Interviewer: What is the target, and where does the antibody meet it?

Designer: It is ferrous iron transport protein A from Rhodobacterales. The site combines loops with short stretches of helix and strand, drawn from both ends of the chain and its middle. The structures are computed, and every verdict on binding is a prediction from the modeled interface, not a measurement.

Interviewer: The target sequence is: MMNARQMPLAFAPEEARLAVTGLAGCKEMQKRLSEMGLHVGGEVKVIRGCVTGPLLLAVGKSRLALGQEMSRKIFVTPLQDR

The starting antibody Fv is: VH: QVQLQESGPGLVKPSETLSLTCTVSGFPVTDYHLHWVRQAPGKGLEWLGVIDGYGLTDYNTPFTSRLTISVDTSKNQFSLKLSSVTAADTAVYYCARQDRDSLGHWGQGTLVTVSS VL: EIVLTQSPDFQSVTPKEKVTITCRASQSVLNYLHWYQQKPDQSPKLLIKHATTLVSGIPSRFSGSGSGTDFTLTINSLEAEDAATYYCQQSGYLPWTFGQGTKLEIK

Co-folded model of the target and the binder:
Amino acid sequence: MMNARQMPLAFAPEEARLAVTGLAGCKEMQKRLSEMGLHVGGEVKVIRGCVTGPLLLAVGKSRLALGQEMSRKIFVTPLQDR
Amino acid sequence: QVQLQESGPGLVKPSETLSLTCTVSGFPVTDYHLHWVRQAPGKGLEWLGVIDGYGLTDYNTPFTSRLTISVDTSKNQFSLKLSSVTAADTAVYYCARQDRDSLGHWGQGTLVTVSS
Amino acid sequence: EIVLTQSPDFQSVTPKEKVTITCRASQSVLNYLHWYQQKPDQSPKLLIKHATTLVSGIPSRFSGSGSGTDFTLTINSLEAEDAATYYCQQSGYLPWTFGQGTKLEIK
């Protein structure tokens, strides 16, 4: 069964384990995201989805604060547990 | 106090564009994710889409070609336009505010009838 | 898209009885499952969020249980004012989806 379609990180539920399914934006933006540890197939988790401030994201052992421009360019889907 | 109120024409002709506005008070539209949900007479709830305070949207699959949701921060409103309507689009239309992961505040709804 | 299937579609119940409504998801939505009550000619009202958390101001006779794919809304000792249609809704995936609804009547 196919998973539901991907969503912008900005709309993702808090505390869910998420798989990164896509990165949008120009090549420079994608390179910056990759240098921060964000790449397709990676696992992330929204720690705090603050609407009026930066989104706080767990990427491996790192914590990233992402502004609205970046959080709209990262696409995710919730990971299913086995 | 948090309030949402839908407004717009109650009658729309087939093939035309249905246009609704949700006026909110008690919070700025920039601070929450805002949704449109509809309900055909005697039927269940159908999610249409979501917008954030900066204009990012996501639409339910059947509506991706016909639906536009937009926000007007100066008026503290967000809007729905649904093009090329048919009788199947006759419904009560609700706007709602997302509180974390659920819809905690709803407008009272407005009936839109698609008829010649 | 995640399909939510409620059971039963309709139930006529004597006051003070226990009512159980189920919602089954076509794939796991973890705990991102919420329950709404809609009385005739009214907008939906959130009752239970995240499968089990009772919303402030909702009577304690309402409770929710389940996770993953199988969820239950329970009304202990049904009251006449509980005549309404009940919907489950998932927010774990876009598009958000609702169950088809369960209509309760009071005898």
């Amino acid at each position: 069964m196919m998973n539901a379609r991907q969503m912008p990180l900005a709309f993702a539920p808090e505390e869910a384990r998420l798989a990164v399914t896509g990165l949008a934006g120009c090549k420079e933006m994608q390179k910056r995201l990759s240098e921060m540890g964000l790449h397709v197939g990676g696992e992330v988790k929204v720690i705090r989805g603050c609407v009026t401030g930066p989104l706080l994201l767990a990427v491996g052992k790192s914590r990233l604060a992402l502004g609205q421009e970046m959080s709209r360019k990262i696409f995710v889907t919730p990971l299913q547990d086995r | 106090q948090v309030q949402l109120q839908e407004s717009g024409p109650g009658l729309v002709k087939p093939s035309e564009t249905l246009s609704l506005t949700c006026t909110v008070s008690g919070f700025p539209v920039t601070d929450y994710h805002l949704h449109w949900v509809r309900q055909a007479p005697g039927k269940g709830l159908e999610w249409l889409g979501v917008i954030d305070g900066y204009g990012l949207t996501d639409y339910n699959t059947p509506f991706t070609s016909r639906l536009t949701i937009s926000v007007d921060t100066s008026k503290n409103q967000f809007s729905l336009k649904l093009s090329s309507v048919t009788a199947a689009d006759t419904a009560v239309y609700y706007c709602a505010r997302q509180d974390r992961d659920s819809l905690g505040h709803w407008g009272q709804g407005t009936l839109v009838t698609v008829s010649s | 898209e995640i399909v939510l299937t409620q059971s039963p579609d309709f139930q006529s119940v004597t006051p003070k009885e226990k009512v159980t409504i189920t919602c089954r998801a076509s794939q796991s939505v973890l705990n991102y499952l919420h329950w709404y009550q809609q009385k005739p000619d009214q907008s939906p009202k959130l009752l239970i969020k995240h499968a089990t958390t009772l919303v402030s101001g909702i009577p304690s006779r309402f409770s929710g249980s389940g996770s993953g794919t199988d969820f239950t809304l329970t009304i202990n000792s049904l009251e006449a004012e509980d005549a309404a249609t009940y919907y489950c809704q998932q927010s774990g995936y876009l598009p958000w989806t609702f169950g088809q609804g369960t209509k309760l009547e009071i005898k």

How do we name the residues?

Designer: H: marks the heavy chain and L: the light chain, while residues without a prefix belong to the target. Numbering is sequential along each chain, not by an antibody scheme.

Interviewer: What does H:glycine 55 to aspartate do?

Designer: This CDR-H2 glycine only grazes Arg72. The predicted effect is neutral, so the starting sequence remains the working design. Despite its opposite charge, aspartate also just brushes the arginine and forms no salt bridge.

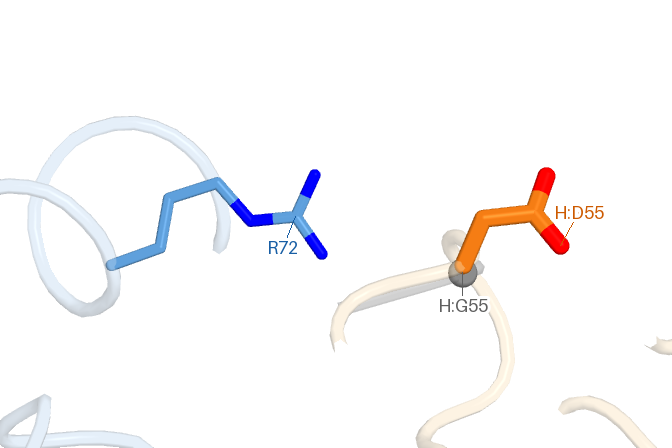
H:glycine 55 to aspartate, with the old residue in gray, the new in orange and the target's Arg72 in blue. These views use one predicted model apiece and draw its polar contacts as dashes; the description keeps to bonds found in a majority of the models.

Interviewer: And L:proline 95 to leucine?

Designer: The proline, in CDR-L3, rests against Arg5. Replacing it brings a large predicted loss. The variant cannot be placed reliably on the target, so contacts offer no explanation, though proline's rigid ring may hold the loop in shape.

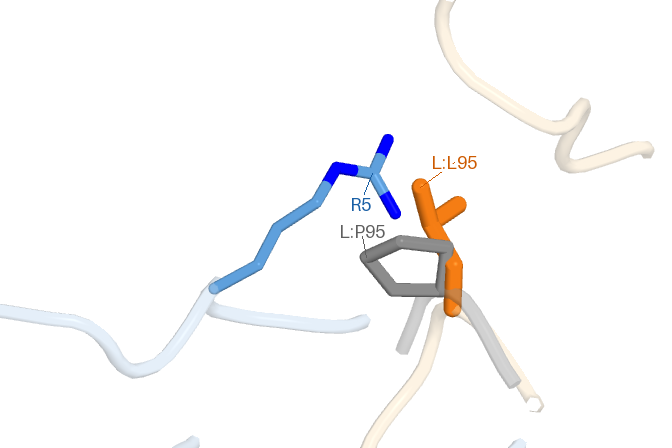
L:proline 95 to leucine, near Arg5.

Interviewer: What about L:serine 91 to isoleucine?

Designer: This serine, in the same loop, lies at the edge of contact with Pro13. The predicted effect is negative, and serine stays. Again the modeled arrangement is uncertain; a bulky, branched side chain may simply not fit here.

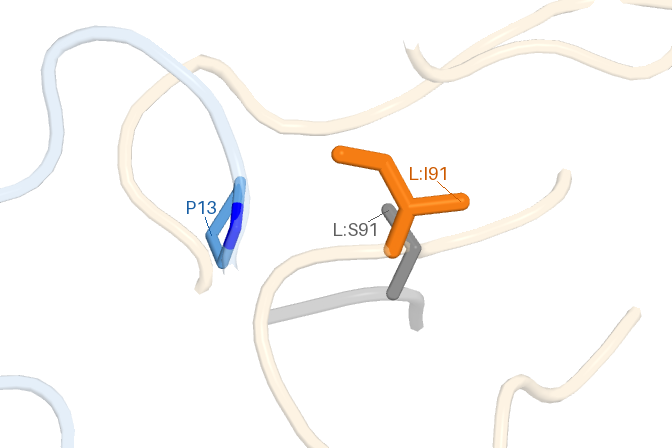
L:serine 91 to isoleucine, near Pro13.

Interviewer: How does L:tyrosine 93 to phenylalanine fare?

Designer: The CDR-L3 tyrosine lies against Ala4 and Pro78 and hydrogen-bonds to Gln80. Predicted binding hardly moves, and the change is not kept. Phenylalanine retains the packing and adds Met2, perhaps offsetting the loss of the Gln80 bond and of a backbone hydrogen bond from H:Tyr54 to Arg72.

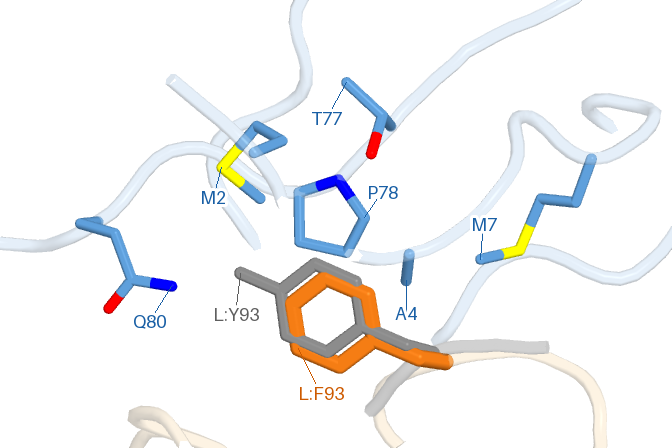
L:tyrosine 93 to phenylalanine, with Met2, Ala4, Pro78 and Gln80.

Interviewer: What happens with L:leucine 30 to asparagine?

Designer: This CDR-L1 leucine has no lasting contact with the target. The variant shows a predicted gain and becomes the working design. Asparagine reaches Asp81, although the H:Tyr54 backbone bond to Arg72 disappears. A polar amide probably suits the target's polar tail better than a hydrocarbon does.

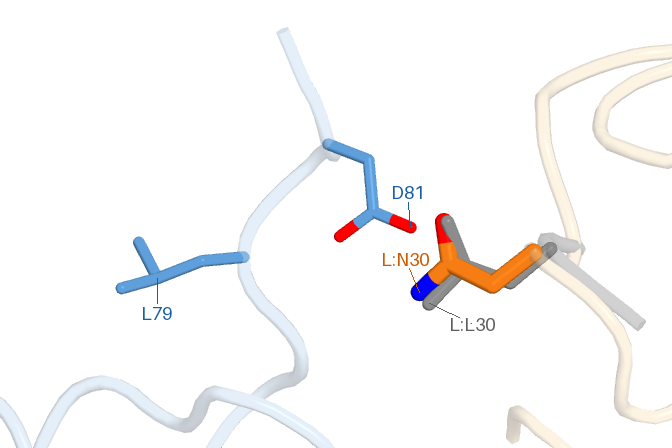
L:leucine 30 to asparagine, with Leu79 and Asp81.

Interviewer: What about H:aspartate 58 to tryptophan together with H:aspartate 101 to asparagine?

Designer: H:Asp58, in CDR-H2, forms a salt bridge with Arg5 and touches Phe11, while H:Asp101, in CDR-H3, sits against Pro13. The predicted effect is positive, and both changes are carried forward. Tryptophan gives up the salt bridge but still meets Phe11. Asparagine keeps Pro13 and adds Glu14, hydrogen-bonding to its backbone. Aromatic packing may help, as may replacing a negative charge near Glu14 with a hydrogen-bond donor, but this variant cannot separate the two changes.

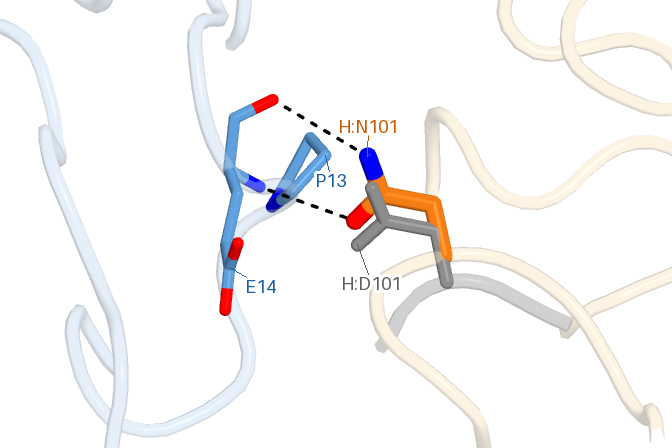
H:aspartate 101 to asparagine, with Pro13 and Glu14.

Interviewer: And L:leucine 94 to phenylalanine?

Designer: The CDR-L3 leucine nestles against Met7 and Phe11. A predicted loss follows, so leucine remains. Phenylalanine touches the same residues, which leaves the result unexplained, though a flat ring may fit the space less well.

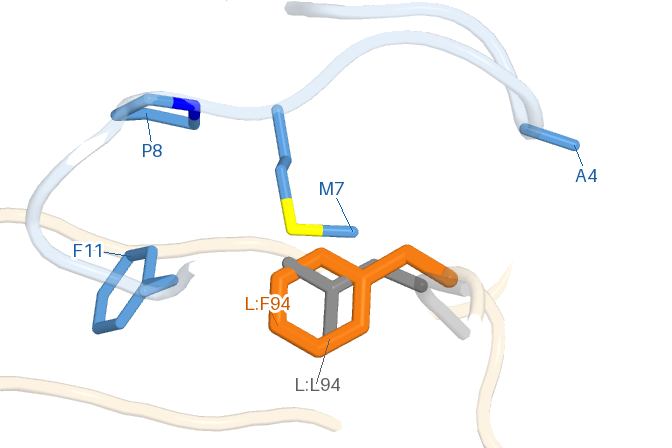
L:leucine 94 to phenylalanine, with Ala4, Met7, Pro8 and Phe11.

Interviewer: What comes of H:tyrosine 54 to serine?

Designer: In the working design, this CDR-H2 tyrosine contacts Gln68 and hydrogen-bonds to the Val51 backbone. Neither a gain nor a loss is predicted, and tyrosine stays. Serine keeps Gln68 and bonds to Arg72 instead, so one polar contact seems to substitute for another.

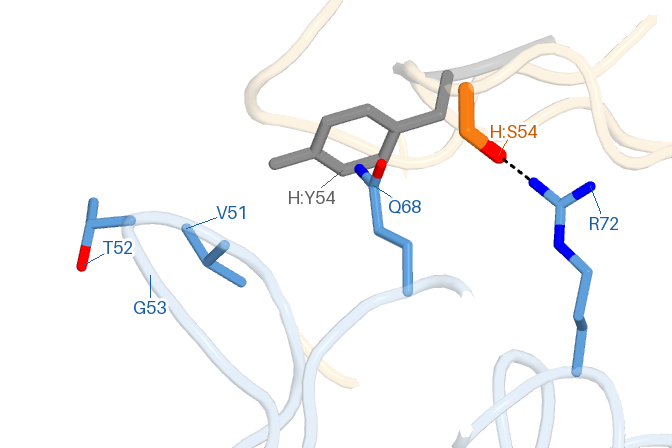
H:tyrosine 54 to serine, with Val51, Gln68 and Arg72.

Interviewer: How about H:aspartate 52 to histidine with L:asparagine 30 to glycine?

Designer: H:Asp52, in CDR-H2, touches Phe11 and forms a salt bridge with Arg72. L:Asn30 lies against Asp81 and now hydrogen-bonds to the backbones of Leu79 and Asp81. The pair gives a predicted loss and is dropped. Histidine keeps Phe11 and trades the salt bridge for contact with Cys50 and a bond to its backbone, while glycine lets go of the tail. Either change could be responsible.

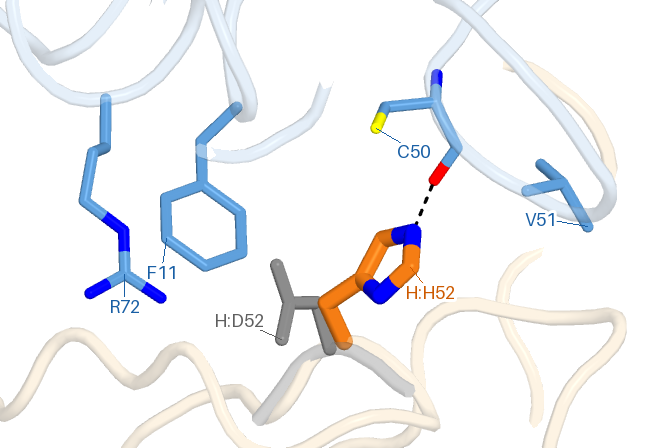
H:aspartate 52 to histidine, with Phe11, Cys50, Val51 and Arg72.

Interviewer: And H:leucine 56 to glutamate with L:serine 28 to threonine?

Designer: The CDR-H2 leucine leans on Phe11 and Arg72, and the CDR-L1 serine hydrogen-bonds to Gln80. Their combined predicted effect is negative, so neither change is kept. Glutamate retains both neighbors and even adds a salt bridge to Arg72. Threonine touches Gln80 without bonding, and L:Tyr93 loses its Gln80 bond too. Those missing bonds, or a charge beside nonpolar Phe11, may outweigh the new bridge.

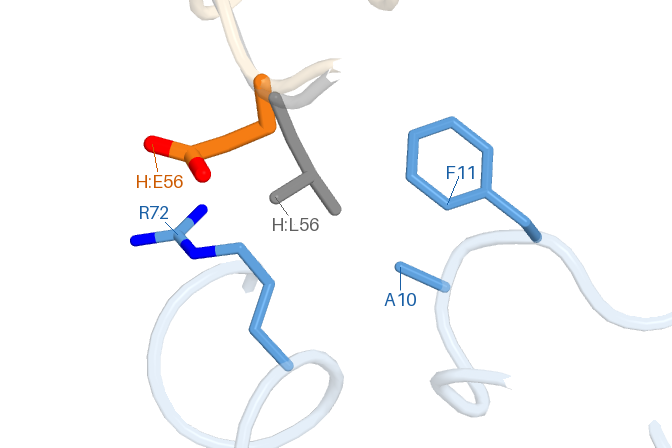
H:leucine 56 to glutamate, with Ala10, Phe11 and Arg72.

Interviewer: What does H:glycine 53 to leucine do?

Designer: This CDR-H2 glycine makes no consistent target contact. The result is a predicted loss, and glycine stays. Leucine merely skims Gln68, though H:His33 gains a hydrogen bond to the Ala10 backbone. The contacts do not account for the loss; the loop may need glycine's flexibility.

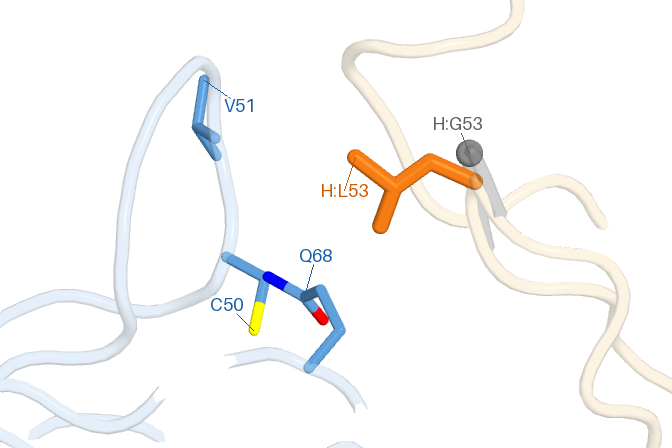
H:glycine 53 to leucine, with Cys50, Val51 and Gln68.

Interviewer: Suppose H:aspartate 52 to histidine comes with H:asparagine 101 to aspartate?

Designer: H:Asp52 has its Phe11 contact and Arg72 salt bridge, and H:Asn101 meets Pro13 and Glu14, bonding to the latter's backbone. The predicted effect is negative, leaving the working design unchanged. Histidine touches Phe11, Cys50 and Gln68 and bonds to the Cys50 backbone, but the bridge is gone. H:Asp101 keeps only Pro13. Each change removes a polar interaction, so both may contribute.

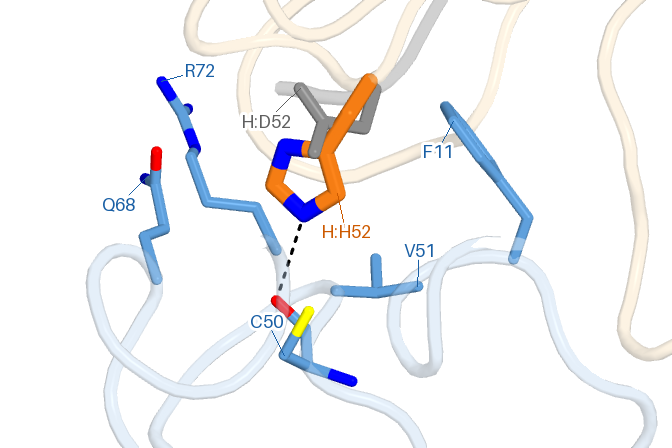
H:aspartate 52 to histidine, with Phe11, Cys50, Gln68 and Arg72.

Interviewer: What about H:asparagine 101 to tryptophan?

Designer: The asparagine again starts against Pro13 and Glu14, with its backbone bond. Here the predicted loss is large, and the variant is set aside. Tryptophan covers Ala12, Pro13 and Glu14 but lacks the bond. Elsewhere, H:Asp31 leaves Thr52, L:Ser28 loses its bond to Gln80, and L:Asn30 loses its bond to Leu79. Such scattered losses suggest that the big ring shifts the whole interface.

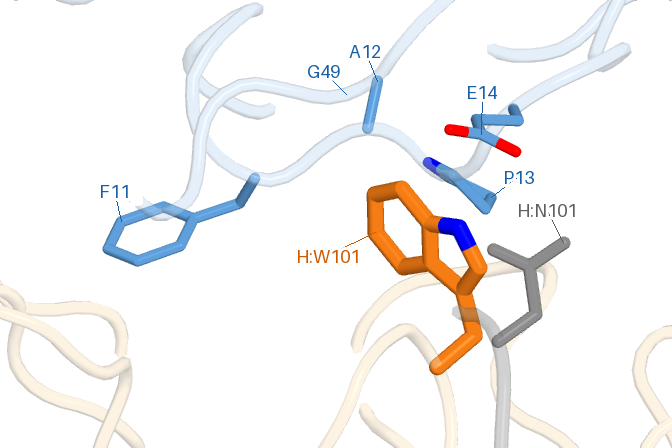
H:asparagine 101 to tryptophan, with Ala12, Pro13 and Glu14.

Interviewer: And H:leucine 56 to valine?

Designer: The leucine spans Phe11 and Arg72. Shortening it has a negative predicted effect, so it stays. Valine reaches both residues too, but presumably fills the space less snugly.

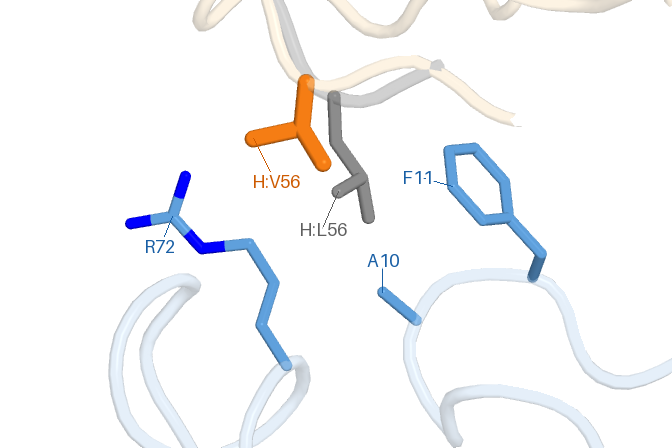
H:leucine 56 to valine, with Ala10, Phe11 and Arg72.

Interviewer: How does H:glycine 55 to alanine fare?

Designer: The glycine has only its glancing contact with Arg72. Predicted binding is essentially unchanged, and glycine is retained. Alanine makes no sustained contact, which fits a position that contributes little to the interface.

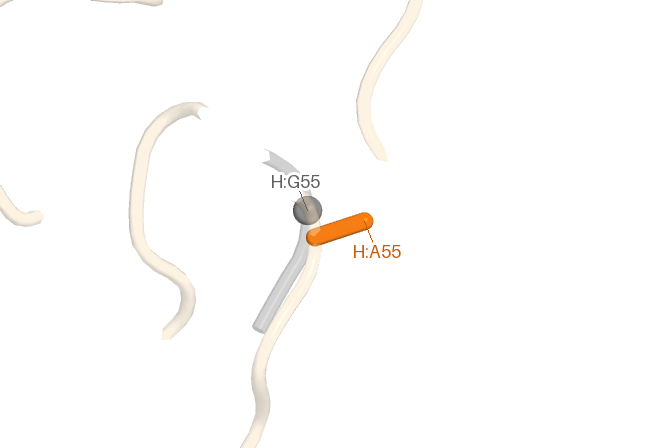
H:glycine 55 to alanine, with no target residue near enough to be drawn.

Interviewer: What of H:tyrosine 54 to serine combined with H:asparagine 101 to leucine?

Designer: The tyrosine touches Gln68 and bonds to the Val51 backbone; the asparagine touches Pro13 and Glu14 and bonds to the Glu14 backbone. A large predicted loss rules the pair out. Serine bonds to Arg72, and leucine keeps only Pro13. H:Leu56 picks up Pro8, but L:Asn30 loses its hold on Leu79 and Asp81. Since the serine change alone is neutral, suspicion falls on H:Leu101, whose side chain cannot hydrogen-bond.

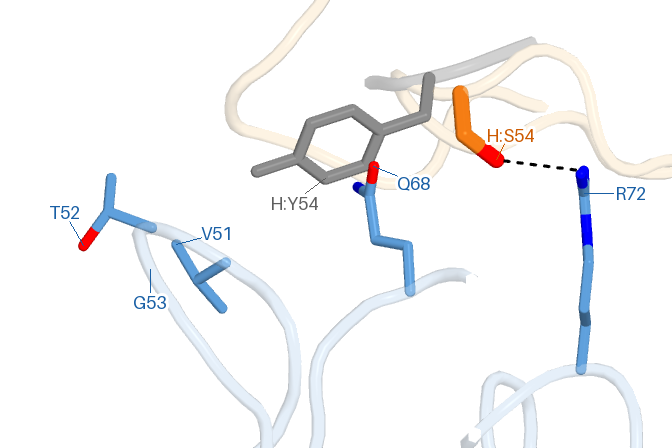
H:tyrosine 54 to serine, with Val51, Thr52, Gln68 and Arg72.

Interviewer: And H:histidine 33 to asparagine with L:glycine 92 to leucine?

Designer: The CDR-H1 histidine rests on Phe11, and the CDR-L3 glycine faintly contacts Met7, Pro13 and Pro78. Together the changes yield a predicted gain, and both enter the working design. Asparagine keeps Phe11, and leucine settles against Pro78. H:Tyr32 gains Val51, H:Leu56 gains Pro8 and the L:Ser28 backbone bonds to Gln80, while H:Asp31 leaves Thr52. Filling space beside Pro78 is a plausible benefit, but neither change can be credited alone.

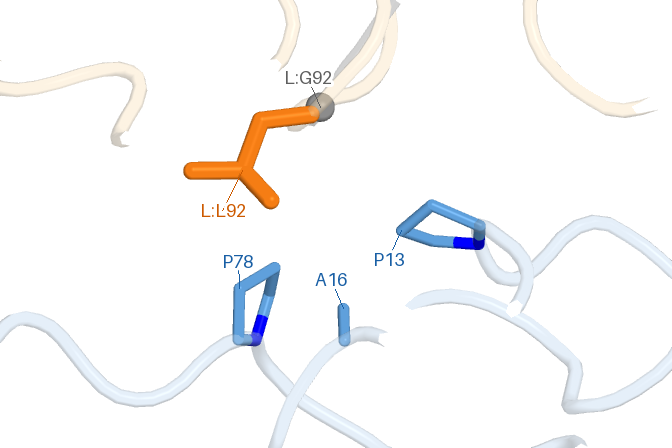
L:glycine 92 to leucine, with Pro13, Ala16 and Pro78.

Interviewer: Which design comes out best overall?

Designer: That one, with a large predicted gain over the start. It carries H:Asn33, H:Trp58, H:Asn101, L:Asn30 and L:Leu92, and its interface is modeled with confidence.

Its sequence is: VH: QVQLQESGPGLVKPSETLSLTCTVSGFPVTDYNLHWVRQAPGKGLEWLGVIDGYGLTWYNTPFTSRLTISVDTSKNQFSLKLSSVTAADTAVYYCARQDRNSLGHWGQGTLVTVSS VL: EIVLTQSPDFQSVTPKEKVTITCRASQSVNNYLHWYQQKPDQSPKLLIKHATTLVSGIPSRFSGSGSGTDFTLTINSLEAEDAATYYCQQSLYLPWTFGQGTKLEIK

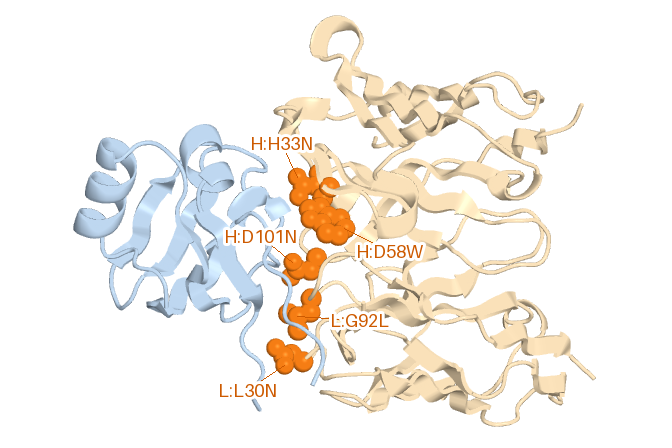
The final complex, with the target in pale blue, the antibody in pale orange and the side chains that differ from the start as orange spheres.

Interviewer: So what does this target want from a binder?

Designer: The predictions favor a close, largely nonpolar fit around Phe11, supplied by H:Val50, H:Leu56, H:Trp58 and L:Leu94, with H:Asn33 and H:Asp52 alongside. Shape appears to matter, since leucine is preferred to valine at H:56 and to phenylalanine at L:94. L:Leu92 and L:Tyr93 cover a second nonpolar patch at Pro78.

Around these patches, they favor polar side chains that meet exposed target backbone: H:Asn101 at Glu14, L:Tyr32 from Glu14 to Ala16, and L:Asn30 at Leu79. H:Arg100 adds a salt bridge to Glu14. Individual bridges seem less decisive, as the final model shows neither of the starting ones to Arg5 and Arg72.

They tolerate serine at H:54, aspartate or alanine at H:55, and phenylalanine at L:93. They disfavor both variants with histidine at H:52, although its own share is unresolved. The changes to avoid, by these predictions, are added bulk at H:Gly53 or L:Ser91 and, above all, leucine in place of L:Pro95 or a large hydrophobic side chain in place of H:Asn101.